# A minibinder along the strand edge of FliW

A glycine, bare of any side chain, sat midway along the target strand at the center of this site, with a binder tryptophan lying across it. The target was flagellar assembly factor FliW from Algoriphagus, possibly a single domain of it, and the binder had 63 residues. All structures and binding effects here came from computation rather than experiment.

Target sequence: MENIKFGLREIDTLQYAILPKAYDSSAEKFQYSFGINFSFPDIEKRIICCSSLIKYEGKTSPFLILEVAVYFEVEEESWDHLIDMKTNQITLPKSTAHHMMSLTIGSARGILHSETKNTEFNRLILPTVNLNKLIDGDVIQPMPESEKQE

Starting binder: WRPLPFYKYSIWYFLRFELERDPERGGFRVEKAKAMIQRNNEDGVEEEEIDVDAEDVAWVVFL

Structure prediction before any mutation:
Amino acid sequence: MENIKFGLREIDTLQYAILPKAYDSSAEKFQYSFGINFSFPDIEKRIICCSSLIKYEGKTSPFLILEVAVYFEVEEESWDHLIDMKTNQITLPKSTAHHMMSLTIGSARGILHSETKNTEFNRLILPTVNLNKLIDGDVIQPMPESEKQE
Amino acid sequence: WRPLPFYKYSIWYFLRFELERDPERGGFRVEKAKAMIQRNNEDGVEEEEIDVDAEDVAWVVFL
Repeated sequence: MENIKFGLREIDTLQYAILPKAYDSSAEKFQYSFGINFSFPDIEKRIICCSSLIKYEGKTSPFLILEVAVYFEVEEESWDHLIDMKTNQITLPKSTAHHMMSLTIGSARGILHSETKNTEFNRLILPTVNLNKLIDGDVIQPMPESEKQE
Repeated sequence: WRPLPFYKYSIWYFLRFELERDPERGGFRVEKAKAMIQRNNEDGVEEEEIDVDAEDVAWVVFL
């Protein structure tokens, strides 16, 4: 098990919207969409961005959207373990990916609860997610050839 | 899966749940769940759909 050191640098709410007219409290069916993203926006500063996007949708349109991004800075020695120059890939170990995304989802859960305060949607609590089932291996992303880093 | 934000050189894990009201418990139960992995590279987008066992993901409750 690799011990990857990282710190939390920034939390940003990228999207938040409520459309109450799209919500029908008597509806029999809803859709819930949940997306999580790993991206590598700054190789030189060793930044990993984890984001969580949620949507609650009624029959015709979404009535609640939230997207939260959390930016992590990885310690330099740890970062070197993620980079494979032979294959030009970044490999985020499974345990680290789960840790970072759990922190991100937790942040999204708190922000959702706070943003919906004093609305009828404050009862919507972000569901639990089994990350072991969703992310079942290391997160591997090719780097662009012109931006290889160490 | 549309519309997912496009972030260059990134990986999405995306779940969609179709929920049906559960009168006995006062919330919703999952009728269908789908999962997708999407890789966004400079040359385009690669997608892979993954079957998800609804019992393994989570219970969604609307109050």

The binder's first strand paired, backbone to backbone, with target residues Glu28 through Phe38. Its second strand placed Phe28 against the target's Phe30, and its C-terminal loop ran past the target's Arg123 to Lys133. Each trial mutated the parent sequence, meaning the best design up to that point, and was compared with it.

## The central strand and its flanks

In trial 1, predicted affinity following W12Q+F14L+R16N turned out lower. The binder's Trp12 had covered the target's Gly35, Ile36, Asn37 and Leu53, whereas glutamine reached only Asn37. Along the same strand, Leu14 merely grazed the surface Phe14 had rested on, and Asn16 kept the hydrogen bond to target Ser33. Broad rings may suit the space over the glycine, though neither aromatic loss was tested alone.

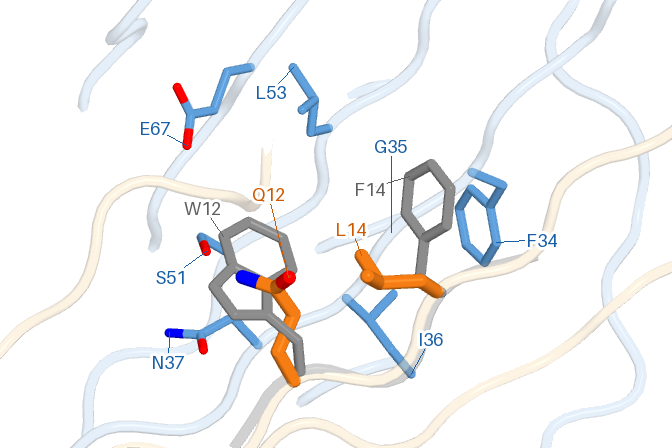
W12Q and F14L near target Phe34, Gly35, Asn37 and Leu53, with old side chains gray, new ones orange and target residues blue. Throughout, dashed lines are the polar contacts of just the one model drawn; some don't hold up in repeat predictions, and the text doesn't count them.

Trial 2, S10V+W12Y+V57D, gave a predicted affinity loss. The variant could not be placed reliably, so its contacts were unknown. Valine lacks the hydroxyl that suited the binder's Ser10 to target Asn37, tyrosine offers less surface than Trp12, and Asp57 added charge where the binder's loop had met target Asn130.

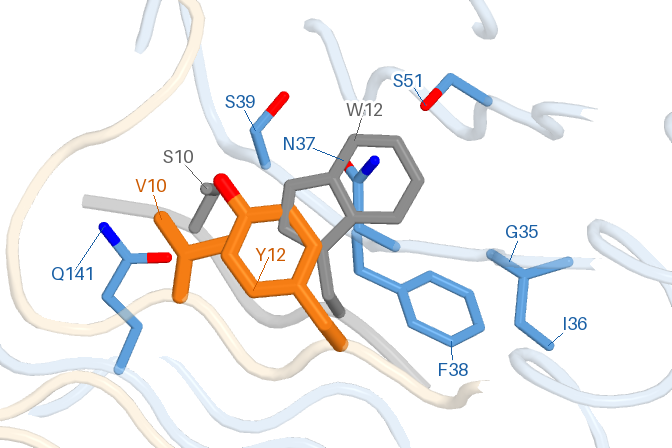
W12Y and S10V with target Gly35, Asn37 and Ser39.

In trial 3, R39N+V60E+L63E yielded a looser predicted binder, again with no dependable complex. In the parent sequence, second-strand Arg39 had bonded to the backbone of target Ile140, while loop residues Val60 and Leu63 lay against the target's Tyr32, Pro127 and Arg123. Glutamates may have been poor substitutes for that nonpolar contact.

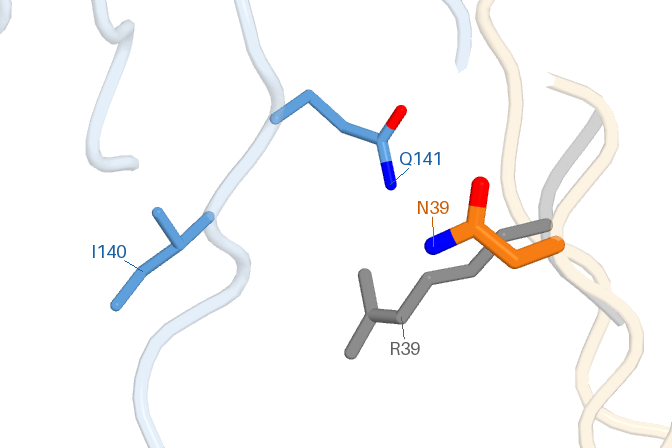
R39N beside target Ile140 and Gln141.

## The C-terminal loop and the paired strand

In trial 4, E18D+V57A+W59N was favorable for predicted binding. The binder's Glu18 and Trp59 had hardly met the target. Now the shorter Asp18, on the first strand, hydrogen-bonded to target Gln31, and the loop's Asn59 paired its backbone with target Thr128. Ala57 kept the backbone bond to target Asn130, and binder Glu31 gained a salt bridge with target Lys29. A better-seated loop and added polar pairing plausibly shared the credit. This variant became the parent sequence.

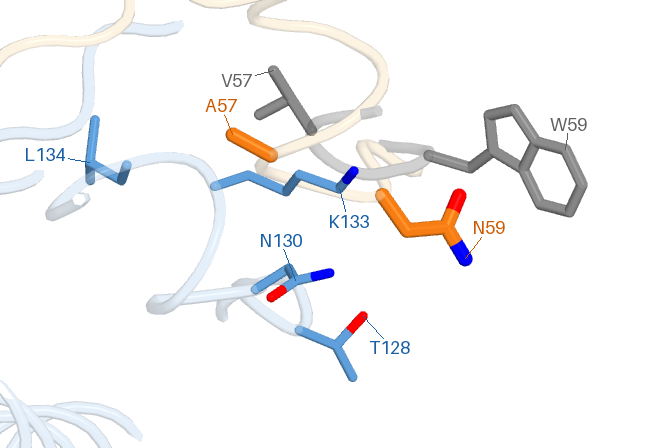
V57A and W59N alongside target Thr128, Asn130, Lys133 and Leu134.

Trial 5, L15I+L19W+E31D, was probably looser than the parent sequence, as modelled. On the first strand, Ile15 traded contact with target Leu134 for Phe34, and Trp19 settled against target Phe30, both keeping their backbone bonds. The binder's Asp31 lost the salt bridge to target Lys29, perhaps because the shorter acid could not reach it.

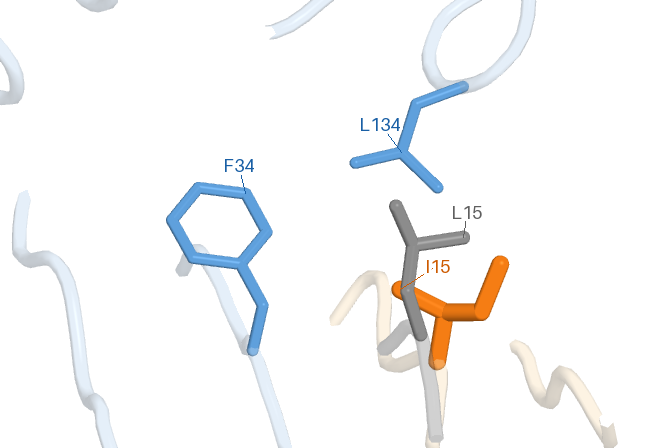
L15I with target Phe34 and Leu134.

Trial 6 tried Y13W+F14N+L15A, and modelled binding dropped sharply. The binder's Trp13 kept most of tyrosine's nonpolar contacts and added a hydrogen bond to the backbone of target Leu134. Position 14 stayed in marginal contact, but Ala15 no longer reached Leu134, and the binder's Ala57 lost its bond to target Asn130. Stripping hydrophobic bulk from the strand was a likely cause, along with the weaker strand preference of asparagine and alanine.

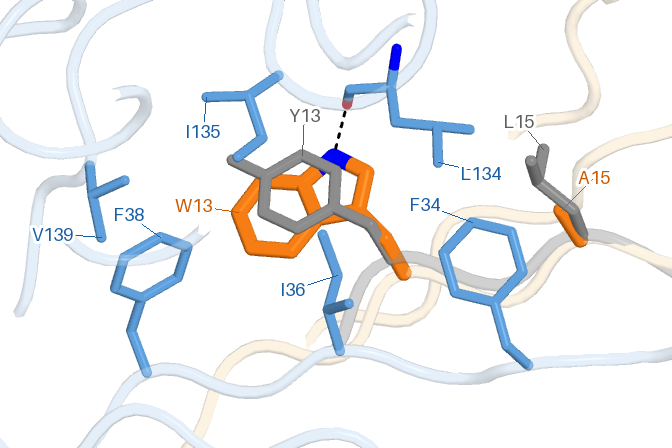
Y13W and L15A among target Phe34, Ile36, Phe38 and Leu134.

In trial 7, computed affinity following R21K+A57M+N59S came out lower. The binder's Arg21, at the end of the paired stretch, had hydrogen-bonded to the backbone of target Ser25 and Ala27. Lysine, lacking the broad guanidinium group, did not. In the loop, Ser59 gave up the backbone bond to target Thr128, and the salt bridge to target Lys29 also disappeared. New contacts from binder Met57 to target Lys133 and Leu134 apparently did not compensate.

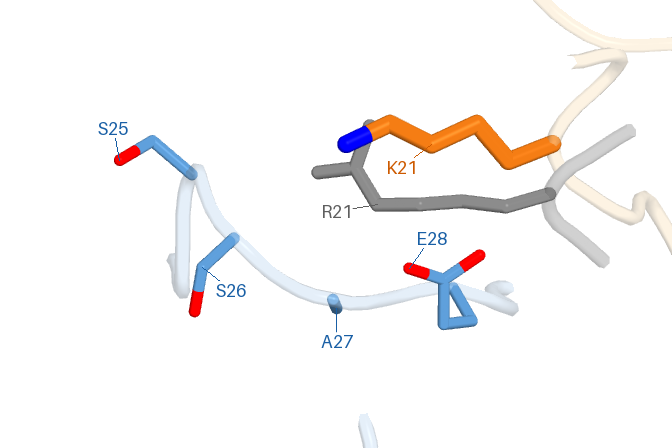
R21K beside target Ser25 through Glu28.

Trial 8, Y13W+A58V+L63D, brought a predicted affinity gain. The binder's Trp13 retained tyrosine's contacts with target Ile36, Phe38, Leu134 and Ile135 and bonded to the Leu134 backbone, presumably through its indole NH. In the loop, Val58 nestled against target Phe34, Pro127 and Val129, where alanine had made little contact, while Asp63 lost a backbone bond to target Arg123. Fuller coverage of the hydrophobic surface probably explained the gain, which also suggested that Y13W had not been the main problem in trial 6. All three mutations were carried forward.

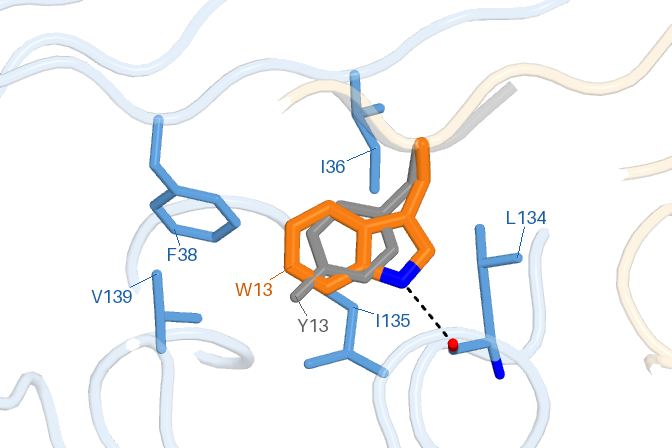
Y13W among target Ile36, Phe38, Leu134, Ile135 and Val139.

## The rim and the hydrophobic patch

In trial 9, W1Q+E31V+E42A yielded a much looser predicted binder. The binder's loop residues Trp1 and Glu42 had only brushed the target, and none of the replacements held a steady contact. Val31 could not form the salt bridge to target Lys29, and binder Ser10 lost its bond to target Asn37. These changes only partly explained so large a drop.

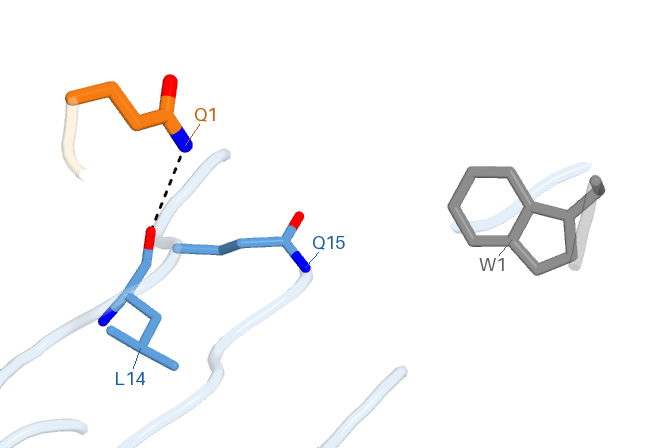
W1Q near target Leu14 and Gln15, with the old binder laid onto the new pose.

In trial 10, Y9Q+L15I+V60F was strongly unfavorable for computed binding. On the first strand, Gln9 lost the contacts tyrosine had made with target Gln141 and Pro144, although Ile15 still met target Leu134 and added Val129. The loop's Phe60 left target Tyr32, where valine had sat. The binder shifted and lost its backbone pairing with target Phe38, suggesting that this end of the strand had loosened.

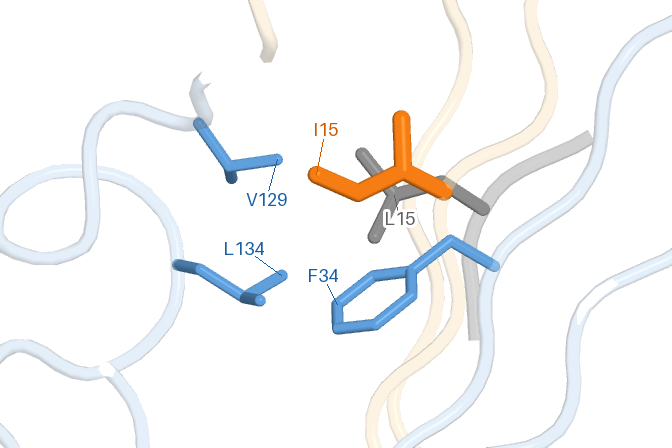
L15I with target Phe34, Val129 and Leu134.

## Around the target's Phe30 and Tyr32

Trial 11, L19F+E20D+N59Y, was predicted to be far looser than the parent sequence. On the first strand, Phe19 added contact with target Tyr32 and Asp20 with target Lys29. The loop's Tyr59 leaned on target Pro127 but lost the Thr128 backbone bond, which tryptophan and serine had also lacked. Asparagine may have favored the loop shape needed for that bond. The binder also moved, losing hydrogen bonds to target Asn37.

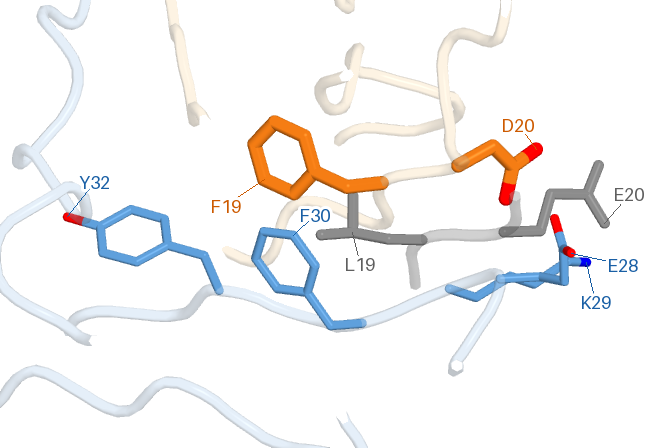
L19F and E20D beside target Glu28, Lys29, Phe30 and Tyr32.

Trial 12 tried F17L+L19K+E20K, and binding fell steeply in the model. Locally, little changed: the binder's Leu17 and Lys19 still paired with and touched target Tyr32 and Phe30, while Lys20 came against target Lys29. Farther off, the binder lost its Leu15 contact with target Leu134, its Val58 contact with target Phe34 and its Asp56 salt bridge to target Lys133. Positive charge near Lys29 and reduced hydrophobic bulk could both have contributed.

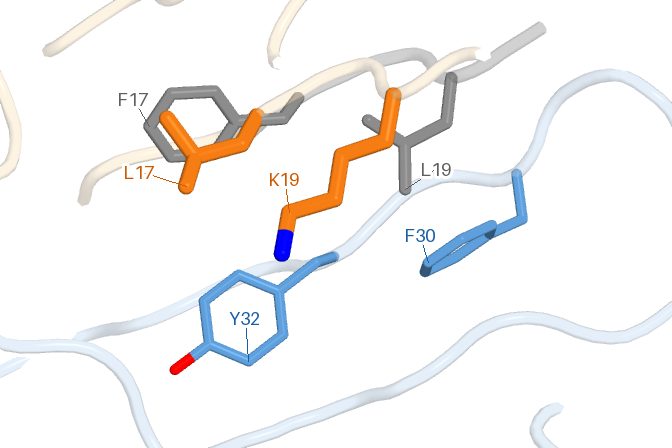
L19K and F17L with target Phe30 and Tyr32.

In trial 13, predicted affinity following D18S+F28V+E42R turned out much lower. No trustworthy pose emerged. In the parent sequence, Asp18 had bonded to target Gln31, Phe28 had rested on target Phe30, and Glu42 had been peripheral. Losing the aromatic pair was one plausible cause.

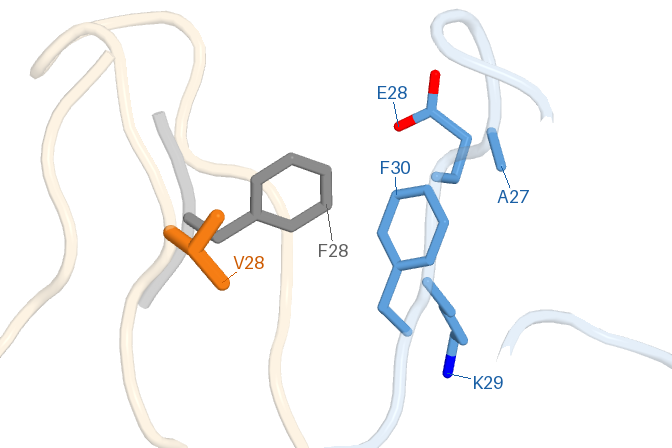
F28V near target Ala27 through Phe30, with the variant laid onto the earlier design's pose.

Trial 14, L15I+F28R+E31F, gave a large predicted affinity loss. Its placement was uncertain, leaving only the old contacts as a guide. Besides altering the leucine that met target Leu134, it reversed the second strand's chemistry, putting a charge where a ring had faced target Phe30 and a ring where an acid had faced target Lys29.

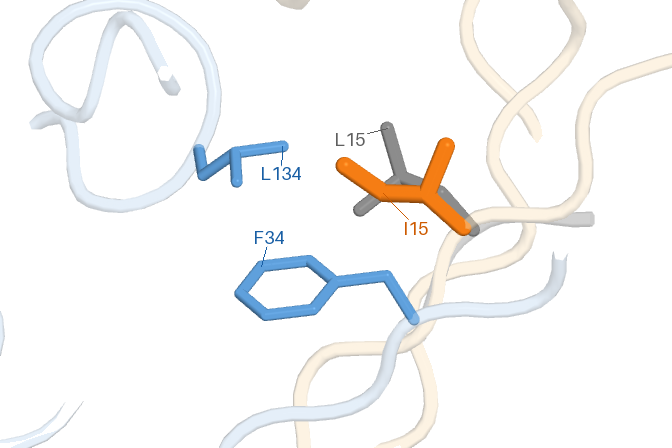
L15I shown with target Phe34 and Leu134.

In trial 15, W12L+L19A+F28I yielded a binder expected to be far looser. The complex could not be modelled with confidence. All three side chains had shrunk, one over target Gly35 and the others around target Phe30, so nonpolar coverage had probably thinned in separate regions at once.

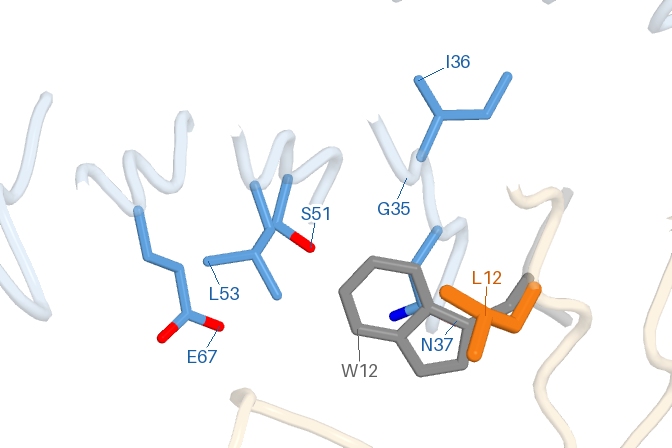
W12L with target Gly35, Ile36, Asn37 and Leu53.

In trial 16, F14W+R21L+F28L was highly unfavorable for predicted binding. The binder's Trp14 reached target Phe34, Gly35 and Leu53, where phenylalanine had touched Ser33, and Leu28 still met target Phe30. However, Leu21 could not make arginine's side-chain bonds to target Ser25 and Ala27. The binder shifted, and its Ser10 came away from target Asn37 and Ser39. The extra packing seemingly could not offset losses at both ends of the strand.

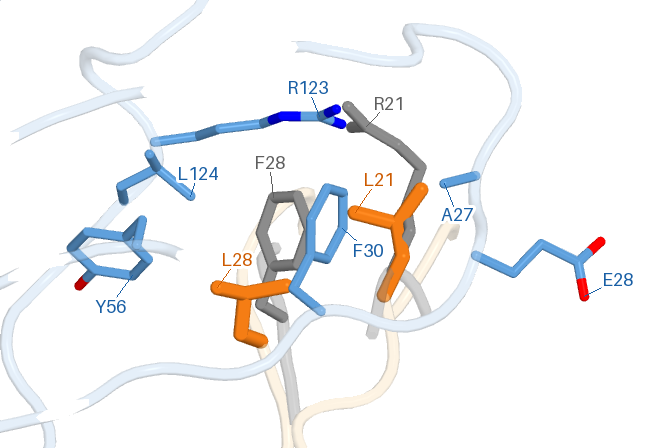
R21L and F28L near target Ala27, Glu28, Phe30 and Tyr56, with the old binder laid onto the new pose.

## The whole interface

The best design was the trial 8 variant, which differed from the start by Y13W+E18D+V57A+A58V+W59N+L63D and was predicted to bind far better.

Final binder: WRPLPFYKYSIWWFLRFDLERDPERGGFRVEKAKAMIQRNNEDGVEEEEIDVDAEDAVNVVFD

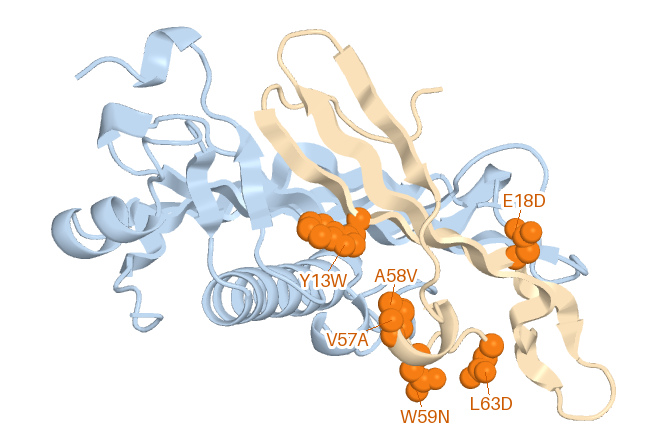
The final complex, with the target pale blue, the binder pale orange and side chains that differ from the start as orange spheres.

Because mutations always came in groups, preferences at single positions remained inferences. The predictions favored an unbroken strand pairing with target Glu28 through Phe38, supported by large nonpolar side chains. On the binder, these were Trp12 over the target's glycine, Trp13 and Leu15 by target Leu134, Phe17 on target Tyr32, and Leu19 with Phe28 around target Phe30. In the binder's loop, they favored Val58 against the hydrophobic surface and Asn59 paired with target Thr128.

Around that core, the predictions favored polar groups of suitable reach: binder Ser10, Asp18, Arg21 and Glu31, facing the target's Asn37, Gln31, Ser25–Ala27 backbone and Lys29, respectively. They disfavored every combination that shrank the binder's Trp12 or replaced its Leu15, Leu19, Arg21, Phe28 or Glu31, and they weighed against extra local packing that came with a shifted pose and lost hydrogen bonds along the strand.